Antibody replacements against a Bosea winged helix-turn-helix protein

The target is a winged helix-turn-helix domain-containing protein from an unclassified Bosea.

Target sequence, possibly a single domain: MALTVENASFDPISRMMSVNGDHVPLSRAEGIVIERFMRSLGRVVTKEQLAESIYSFNEEYTENAVEVHVHRVRRKLESSGARPSIRTVRGLGYIMVAESTS

Starting antibody Fv, with each chain numbered sequentially: VH: QVQLQQSGPELVRPGASVKISCKASGYTFNYRNMNWVKQRPGQGLEWIGWIFPLIDKIKYNEKFKGKATLTVDKSSSTAFMQLSSLTSEDSAVYFCATESDRGMLYWGQGTTVTVSS VL: DIVMTQAAFSNPVTLGTSASISCRSSKSLLASDGTTLLYWYLQRPGQSPQLLIYRVSNRFSGVPDRFSGSGSGTDFALRISRVEAEDVGVYYCGQSLNDTNTFGTGTKLELK

Predicted starting complex, target first:
């Protein structure tokens, strides 16, 4: 079943995202990020939790890589006109909220 | 329209405590840091700390640990700052300000605290 | 700790001309995600501060396009073209790197 937050949807099977019905291309990592936030709507997701979602036990990664993936997803949400937004929780991680911000 | 309405001016004696409030409207209170900022007469801005209401996460400027205590009441969308053991150095205007990835977006009108002996 | 330094006064300006206000940080404000966390605020006489510019060069909602920000690393500037009387006040730079905030010392803009 597609995950939907306002005008944005993500299909966990096809890994396809749309905003107002228009396809928004995502990388593998960006798809994982979007899915994690949509399933955790309104709750804080730590950088460590995001890393666990993106990277397998055997993969090496940096904190910078997680932050870059989140940054790219934020820009895609903004440029596509999506109403949900991902906001920084300083010192901890991020949170998706169902409303755009001013 | 985002608004931050602060409590009125306080005249207090040295050694006492004071609690000032900042009531938020026009946005979802729980998802943004609420900052507090001090400004002494004729002086610049000094950051006191922030509180993230959803989970009561707090960060203080080290200079204000033990002086300021930040709390929130999520049901009324109101942030509070208590200042303890007041001295003349605490006489200032205190602002609350909401924060997002874009900085301190909206500011309250300020609360003047005057500590007089 | 990051120290933000500004001159206390700008050169006085004539209405309709441009002004430039500088800010220097003791450390780079470049975050690990590639953004630079430098902000500009204006406090007009008797008023609360207001946000003008975020992340070096982005104007906040409702801020006229005569305000522009620039800089990188540790050196930043706010430029005001066609200065108007309502632009009088104290300009603060600010930083939000890591989980703390720091304001610059403030620069007062005065008209001739």
């Amino acid at each position: 079943m597609a995950l939907t937050v306002e005008n944005a949807s993500f299909d966990p099977i096809s890994r396809m995202m749309s905003v107002n019905g228009d396809h928004v291309p995502l990388s593998r990592a960006e798809g994982i990020v979007i899915e994690r936030f949509m399933r955790s709507l309104g709750r804080v997701v730590t950088k460590e939790q995001l890393a666990e979602s993106i990277y397998s036990f055997n993969e090496e990664y940096t904190e910078n890589a997680v932050e870059v993936h989140v940054h790219r997803v934020r820009r895609k949400l903004e440029s596509s006109g999506a109403r949900p937004s991902i906001r920084t929780v300083r010192g901890l991680g991020y949170i998706m909220v169902a409303e755009s911000t001013s | 329209q985002v608004q931050l309405q602060q409590s009125g001016p306080e005249l207090v004696r040295p050694g006492a405590s004071v609690k000032i409030s900042c009531k938020a409207s026009g946005y979802t209170f729980n998802y943004r840091n609420m900052n507090w900022v001090k400004q002494r007469p004729g002086q610049g801005l000094e950051w006191i700390g922030w509180i993230f209401p959803l989970i009561d996460k707090i960060k203080y400027n080290e200079k204000f640990k033990g002086k300021a205590t930040l709390t929130v009441d999520k049901s009324s969308s109101t942030a509070f700052m208590q200042l303890s053991s007041l001295t003349s150095e605490d006489s200032a205007v205190y602002f609350c300000a909401t924060e997002s990835d874009r900085g301190m977006l909206y500011w309250g009108q300020g609360t003047t605290v005057t500590v007089s002996s | 700790d990051i120290v933000m330094t500004q001159a206390a006064f700008s050169n006085p300006v004539t209405l309709g001309t441009s002004a430039s206000i500088s800010c220097r940080s003791s450390k780079s404000l470049l975050a690990s995600d590639g953004t630079t966390l430098l902000y500009w605020y204006l406090q007009r006489p008797g008023q609360s501060p207001q946000l003008l510019i975020y992340r070096v060069s982005n104007r906040f909602s409702g801020v006229p396009d005569r305000f522009s920000g620039s800089g990188s690393g540790t050196d930043f500037a706010l430029r005001i073209s066609r200065v108007e009387a309502e632009d009088v006040g104290v300009y603060y730079c600010g930083q939000s790197l890591n989980d703390t905030n720091t304001f610059g010392t403030g620069t007062k803009l005065e008209l001739k």

All structures and outcomes here come from computed predictions of the interface, not from measurements.

1. What happens with heavy Lys57Arg, replacing a CDR-H2 lysine that rests against target Gly91? The variant is a better predicted binder and becomes the best design so far. The arginine hydrogen-bonds to the backbone of target Arg90 and Gly91 and lies against Gly91 and Leu92. Its broad guanidinium group probably suits this loop's exposed carbonyls.

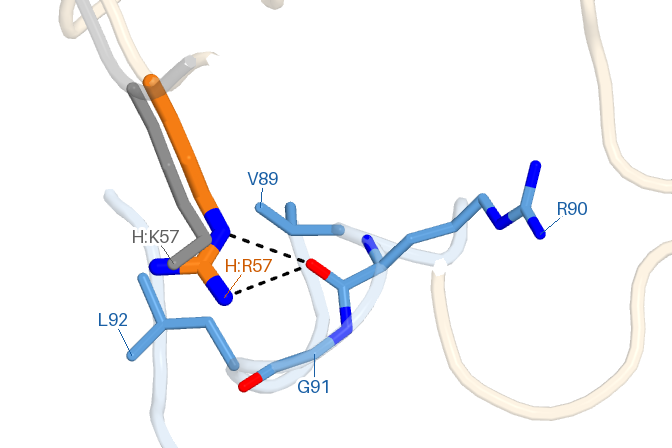
Heavy Lys57Arg, with the old side chain gray, the new one orange and target Val89 through Leu92 blue. The close-ups each come from a single predicted structure, whose polar contacts are dashed; the text follows the consensus of the predictions, so the two can differ.

2. How does heavy Ile55Arg/Arg57Gln fare, when Ile55 grazes target Val44 and Leu92 and Arg57 holds the loop backbone? It scores far below the best design so far, with no reliable bound structure. Losing arginine's bonds or placing a charge beside hydrophobic residues could be responsible.

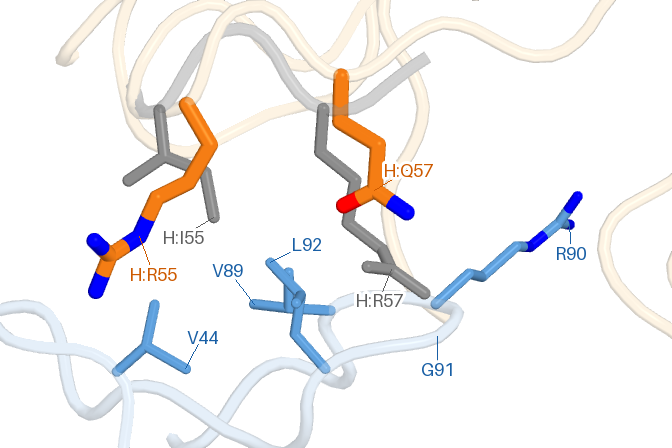
Heavy Ile55Arg/Arg57Gln beside target Val44 and Val89 through Leu92.

3. What comes of light Ser32Met, where the CDR-L1 serine touches target Asn64 and hydrogen-bonds to Glu67? Predicted affinity is about the same, so serine stays. Methionine lies against both residues, perhaps making up for the lost bond, while heavy Arg57 loses contact with target Leu92.

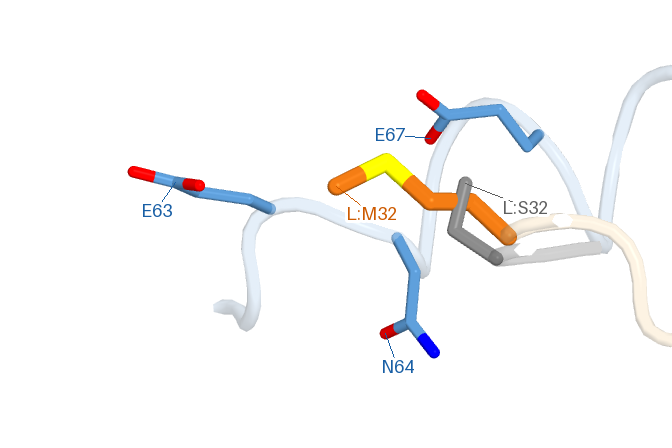
Light Ser32Met with target Glu63, Asn64 and Glu67.

4. What does heavy Thr28Asp/light Leu97Phe do, given that the threonine hydrogen-bonds to target Glu99 and the leucine brushes target Arg90? The modelled interaction gets much weaker. Asp28 forms a salt bridge with target Arg87, and Phe97 finds no lasting partner. An acid near target Glu99, or extra bulk in CDR-L3, may outweigh the bridge.

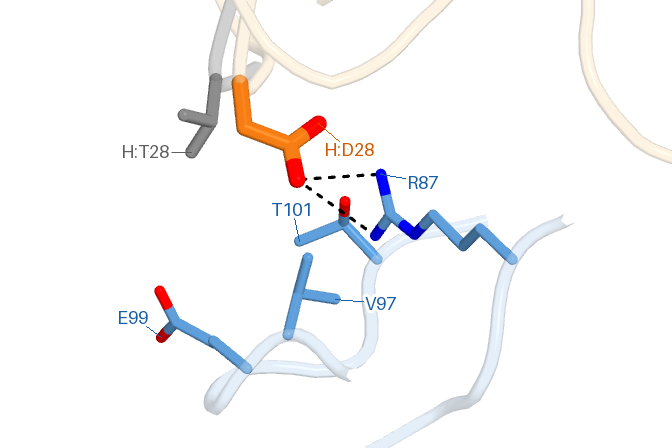
Heavy Thr28Asp with target Arg87, Val97, Glu99 and Thr101.

5. What about heavy Tyr31Val/Ile55Thr, where the CDR-H1 tyrosine covers target Ile95 and Val97 and the isoleucine skims Val44 and Leu92? This is a far poorer predicted binder, and its placement is uncertain. Both replacements plausibly reduce cover of hydrophobic surface, though their effects cannot be separated.

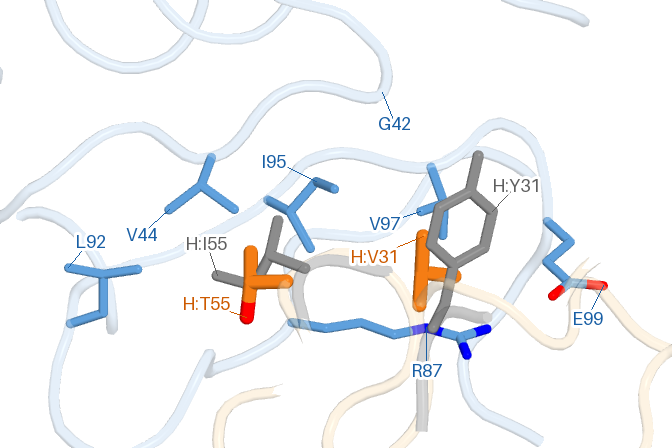
Heavy Tyr31Val/Ile55Thr with target Val44, Leu92, Ile95 and Val97.

6. How does light Asp99Asn compare, neutralizing a CDR-L3 acid that sits against target Arg90? Predicted affinity is much lower. Asparagine keeps that contact and even adds a hydrogen bond to the backbone of target Gly91, which suggests that the negative charge near Arg90 matters more.

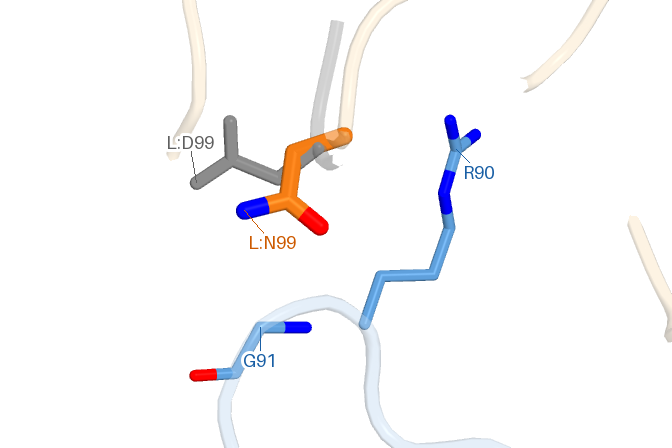
Light Asp99Asn beside target Arg90 and Gly91.

7. What follows from heavy Trp50Phe/light Thr35Phe, when the tryptophan presses against target Arg90 and the threonine only just reaches target His71? By the model, the variant is far less likely to bind, and no dependable arrangement emerges. The smaller heavy-chain ring may support Arg90 less well, or the new light-chain ring may crowd the target helix.

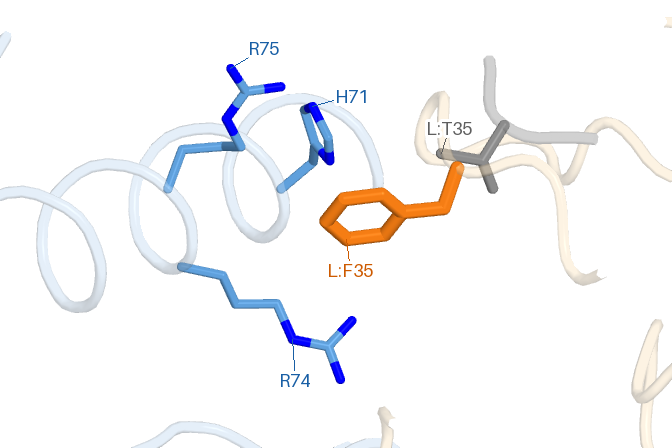
Light Thr35Phe with target His71, Arg74 and Arg75.

8. What is the effect of heavy Arg32Ala, removing an arginine that sits near the like charge of target Arg87 and bonds to the backbone of target Thr101 and Ser102? It scores about level, and arginine is retained. Alanine makes no persistent contact, so relief from repulsion may offset the lost bonds.

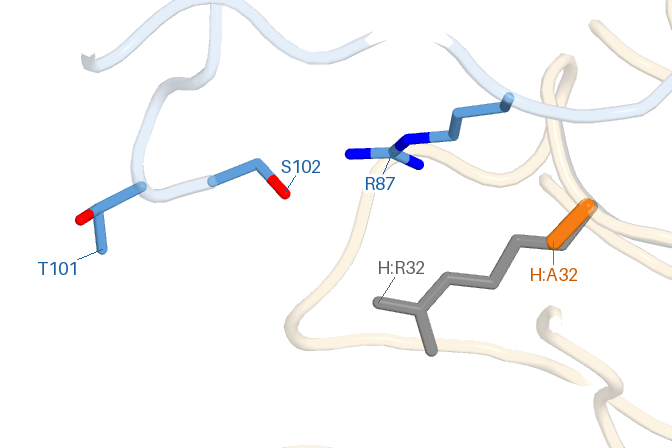
Heavy Arg32Ala with target Arg87, Thr101 and Ser102.

9. How does heavy Arg57Asn/light Leu97Asp turn out, with the arginine gripping target Arg90 through Leu92 and the leucine grazing Arg90? The modelled interaction becomes far weaker. Asp97 gains a backbone hydrogen bond to target Arg90, but Asn57 hardly reaches the loop. Heavy Asp101 loses its bonds to target Arg74 and Thr88, and light Ser96 its bond to Arg90, suggesting a wider shift of the interface.

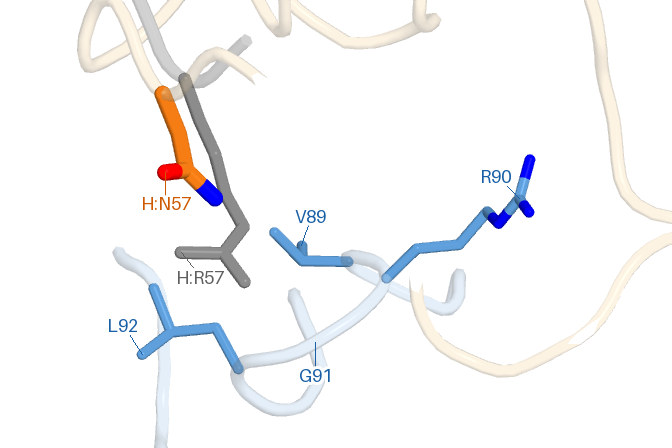
Heavy Arg57Asn beside target Val89 through Leu92.

10. What happens with heavy Thr28Val/Tyr31Ala, replacing the hydrogen-bond partner of target Glu99 and the ring over target Ile95 and Val97? It scores far below the best design so far and has no convincing docked position. Valine lacks the hydroxyl and alanine the ring, so CDR-H1 probably loses its footing.

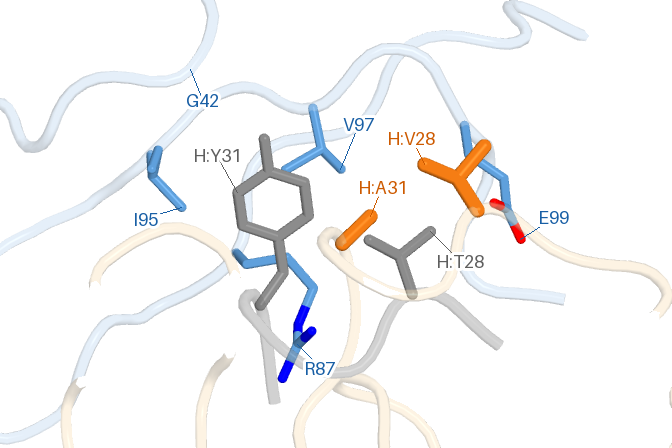
Heavy Thr28Val/Tyr31Ala with target Ile95, Val97 and Glu99.

11. What of heavy Asp101Gly/light Ser32Arg, where the CDR-H3 aspartate forms a salt bridge with target Arg74 and bonds to Thr88, while the serine meets target Asn64 and Glu67? Predicted affinity is far lower, and the new contacts cannot be assigned. Losing the bridge is a plausible cause, although the bulky arginine may contribute.

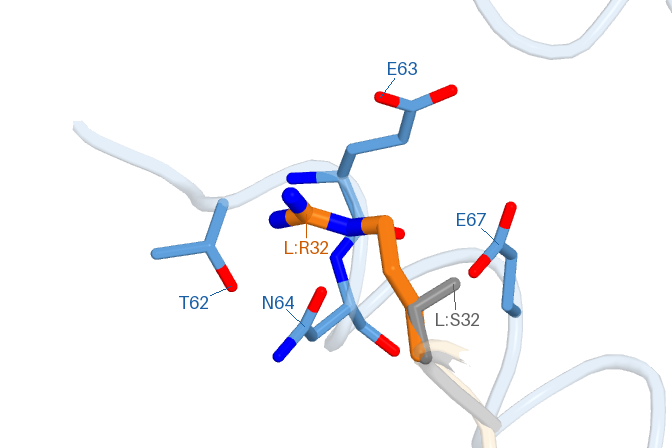
Light Ser32Arg, laid onto the earlier design's pose, near target Asn64 and Glu67.

12. How does heavy Ser100Asp/light Ser32Met do, when the heavy serine has no regular target partner and the light serine contacts target Asn64 and Glu67? It scores above the best design so far, and both replacements carry forward. Asp100 only brushes target Thr101, and Met32 rests on target Glu67. Methionine alone changed little in round 3, which points to the aspartate or the combination, but the contacts do not explain the gain.

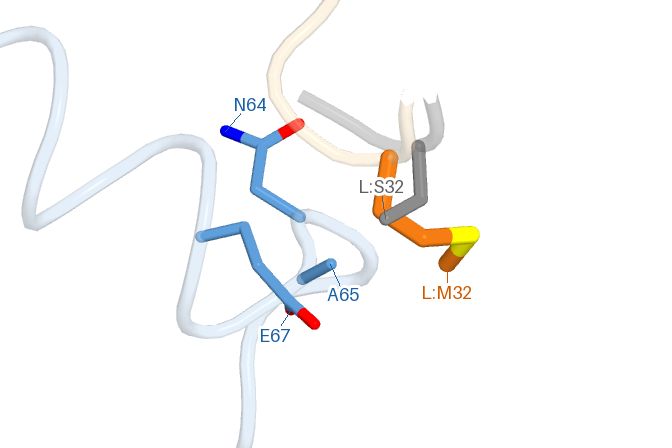
Light Ser32Met with target Asn64, Ala65 and Glu67.

13. What results from heavy Phe52Leu/Arg57Asn, where the phenylalanine lies on target Val89 and the arginine holds the adjoining loop? The variant is much less likely to bind, by the model, and yields no trustworthy complex. Shortening residue 57 again accompanies a loss, though removing the aromatic ring could also matter.

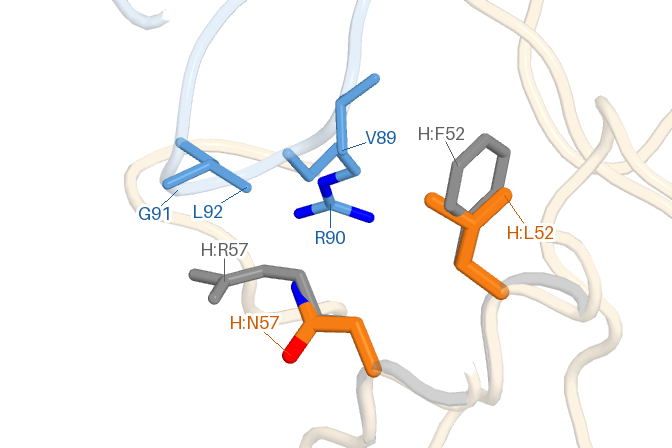
Heavy Phe52Leu/Arg57Asn, laid onto the earlier design's pose, beside target Val89 through Leu92.

14. What about heavy Arg102Tyr/light Asp33Ser, when the arginine bonds to the backbone of target Thr101 and the aspartate lies against target Glu67 and His71? It is a much poorer predicted binder. Tyr102 merely skims target Glu78, and Ser33 target Asn64 and Glu67. Heavy Thr28 and light Met32 also lose their contacts, so both chains appear to loosen.

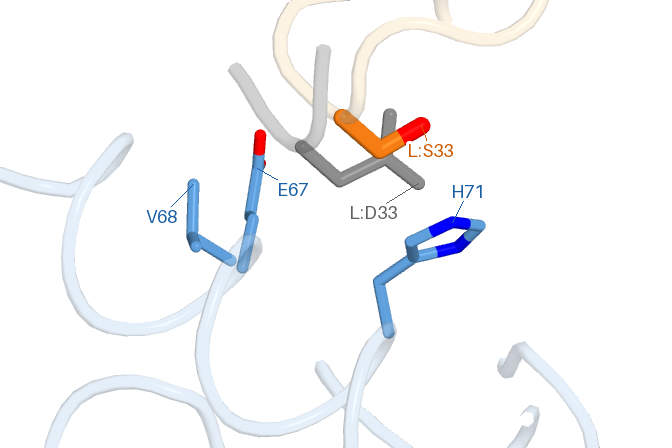
Light Asp33Ser with target Glu67, Val68 and His71.

15. How does heavy Asp100Gln/light Asp99Pro fare, replacing one acid that grazes target Thr101 and another that flanks target Arg90? The modelled interaction gets far weaker, with no credible bound arrangement. Lost negative charge would fit rounds 6 and 12, and proline might also distort CDR-L3.

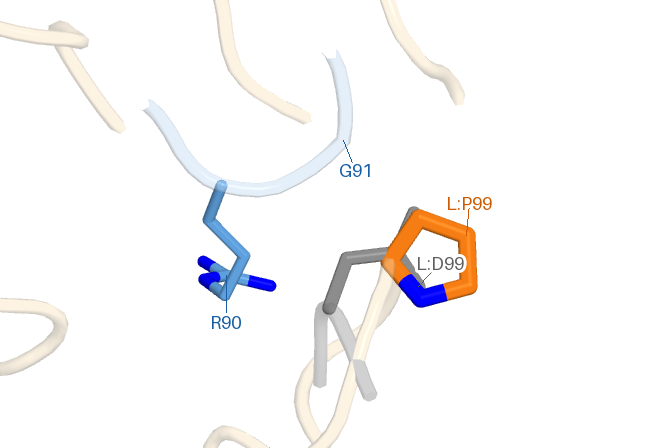
Light Asp99Pro beside target Arg90 and Gly91.

16. What does heavy Ile55Val/light Asp33Glu change, where the isoleucine brushes target Val44 and Leu92 and the aspartate meets target Glu67 and His71? Predicted affinity is lower. Val55 grazes only Val44, while Glu33 keeps both partners. Light Met32 leaves target Glu67, and light Asp99 trades its contact with target Arg90 for a bond to the Gly91 backbone. Small changes in size may thus displace other contacts.

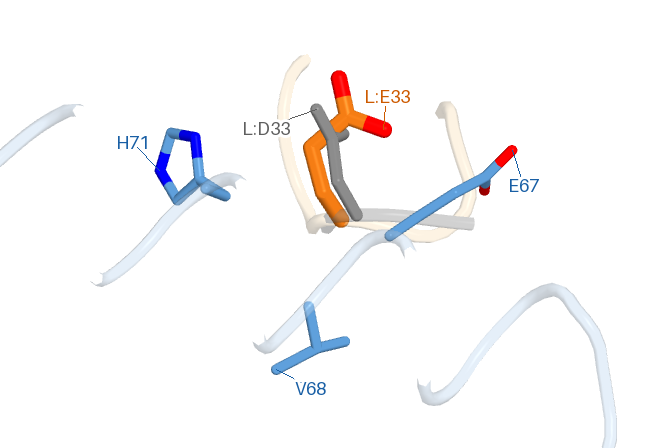
Light Asp33Glu with target Glu67, Val68 and His71.

17. What comes of heavy Ile55Phe/light Thr100Ile, with the isoleucine skimming target Val44 and Leu92 and the threonine's backbone bonding to target Arg90? It scores far below the best design so far. Phe55 makes fuller contact with both hydrophobic residues, and Ile100 keeps the backbone bond. However, heavy Arg57 no longer rests on target Gly91 and light Asn98 loses its bond to target Arg90, which probably costs more than the added packing gains.

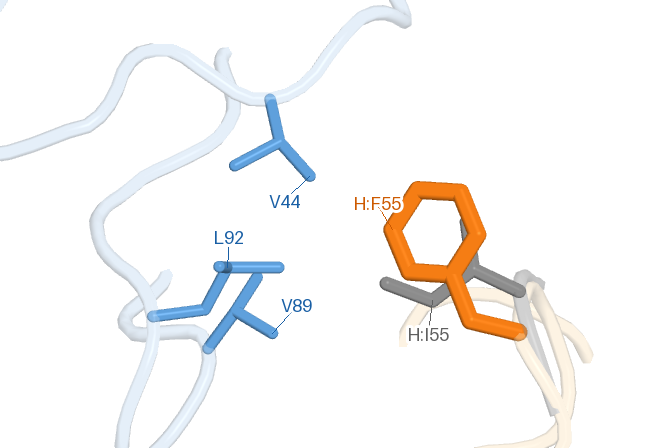
Heavy Ile55Phe with target Val44, Val89 and Leu92.

The best design overall comes from round 12 and carries heavy Lys57Arg/Ser100Asp and light Ser32Met. It is a far better predicted binder than the start, with a confidently modelled interface.

Final sequence: VH: QVQLQQSGPELVRPGASVKISCKASGYTFNYRNMNWVKQRPGQGLEWIGWIFPLIDRIKYNEKFKGKATLTVDKSSSTAFMQLSSLTSEDSAVYFCATEDDRGMLYWGQGTTVTVSS VL: DIVMTQAAFSNPVTLGTSASISCRSSKSLLAMDGTTLLYWYLQRPGQSPQLLIYRVSNRFSGVPDRFSGSGSGTDFALRISRVEAEDVGVYYCGQSLNDTNTFGTGTKLELK

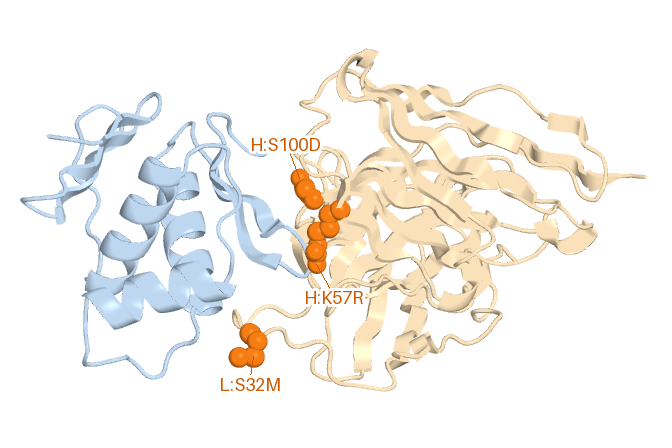
The final complex, with the target pale blue, the binder pale orange and side chains that differ from the start as orange spheres.

The predictions favor a binder that surrounds target Arg90 and its loop. Heavy Glu99 supplies a salt bridge, heavy Trp50 an aromatic face and light Asp99 a nearby negative charge. Light Asn101 and the backbones of light Ser96, Asn98 and Thr100 add hydrogen bonds. Arginine is preferred at heavy 57 to reach the loop backbone, alongside heavy Phe52 on target Val89.

Around this core, the favored design has acids at heavy 100 and 101, the latter paired with target Arg74. It keeps a ring at heavy 31 over target Ile95 and Val97, a hydroxyl at heavy 28 for target Glu99, and light Asp33 against the target helix. These preferences rest on paired replacements and are less certain.

The predictions argue against neutralizing light Asp99 and, more tentatively, against shortening heavy Arg57, shrinking the interface aromatics or replacing heavy Ile55. They do not reward an added contact that comes with disturbance around target Arg90.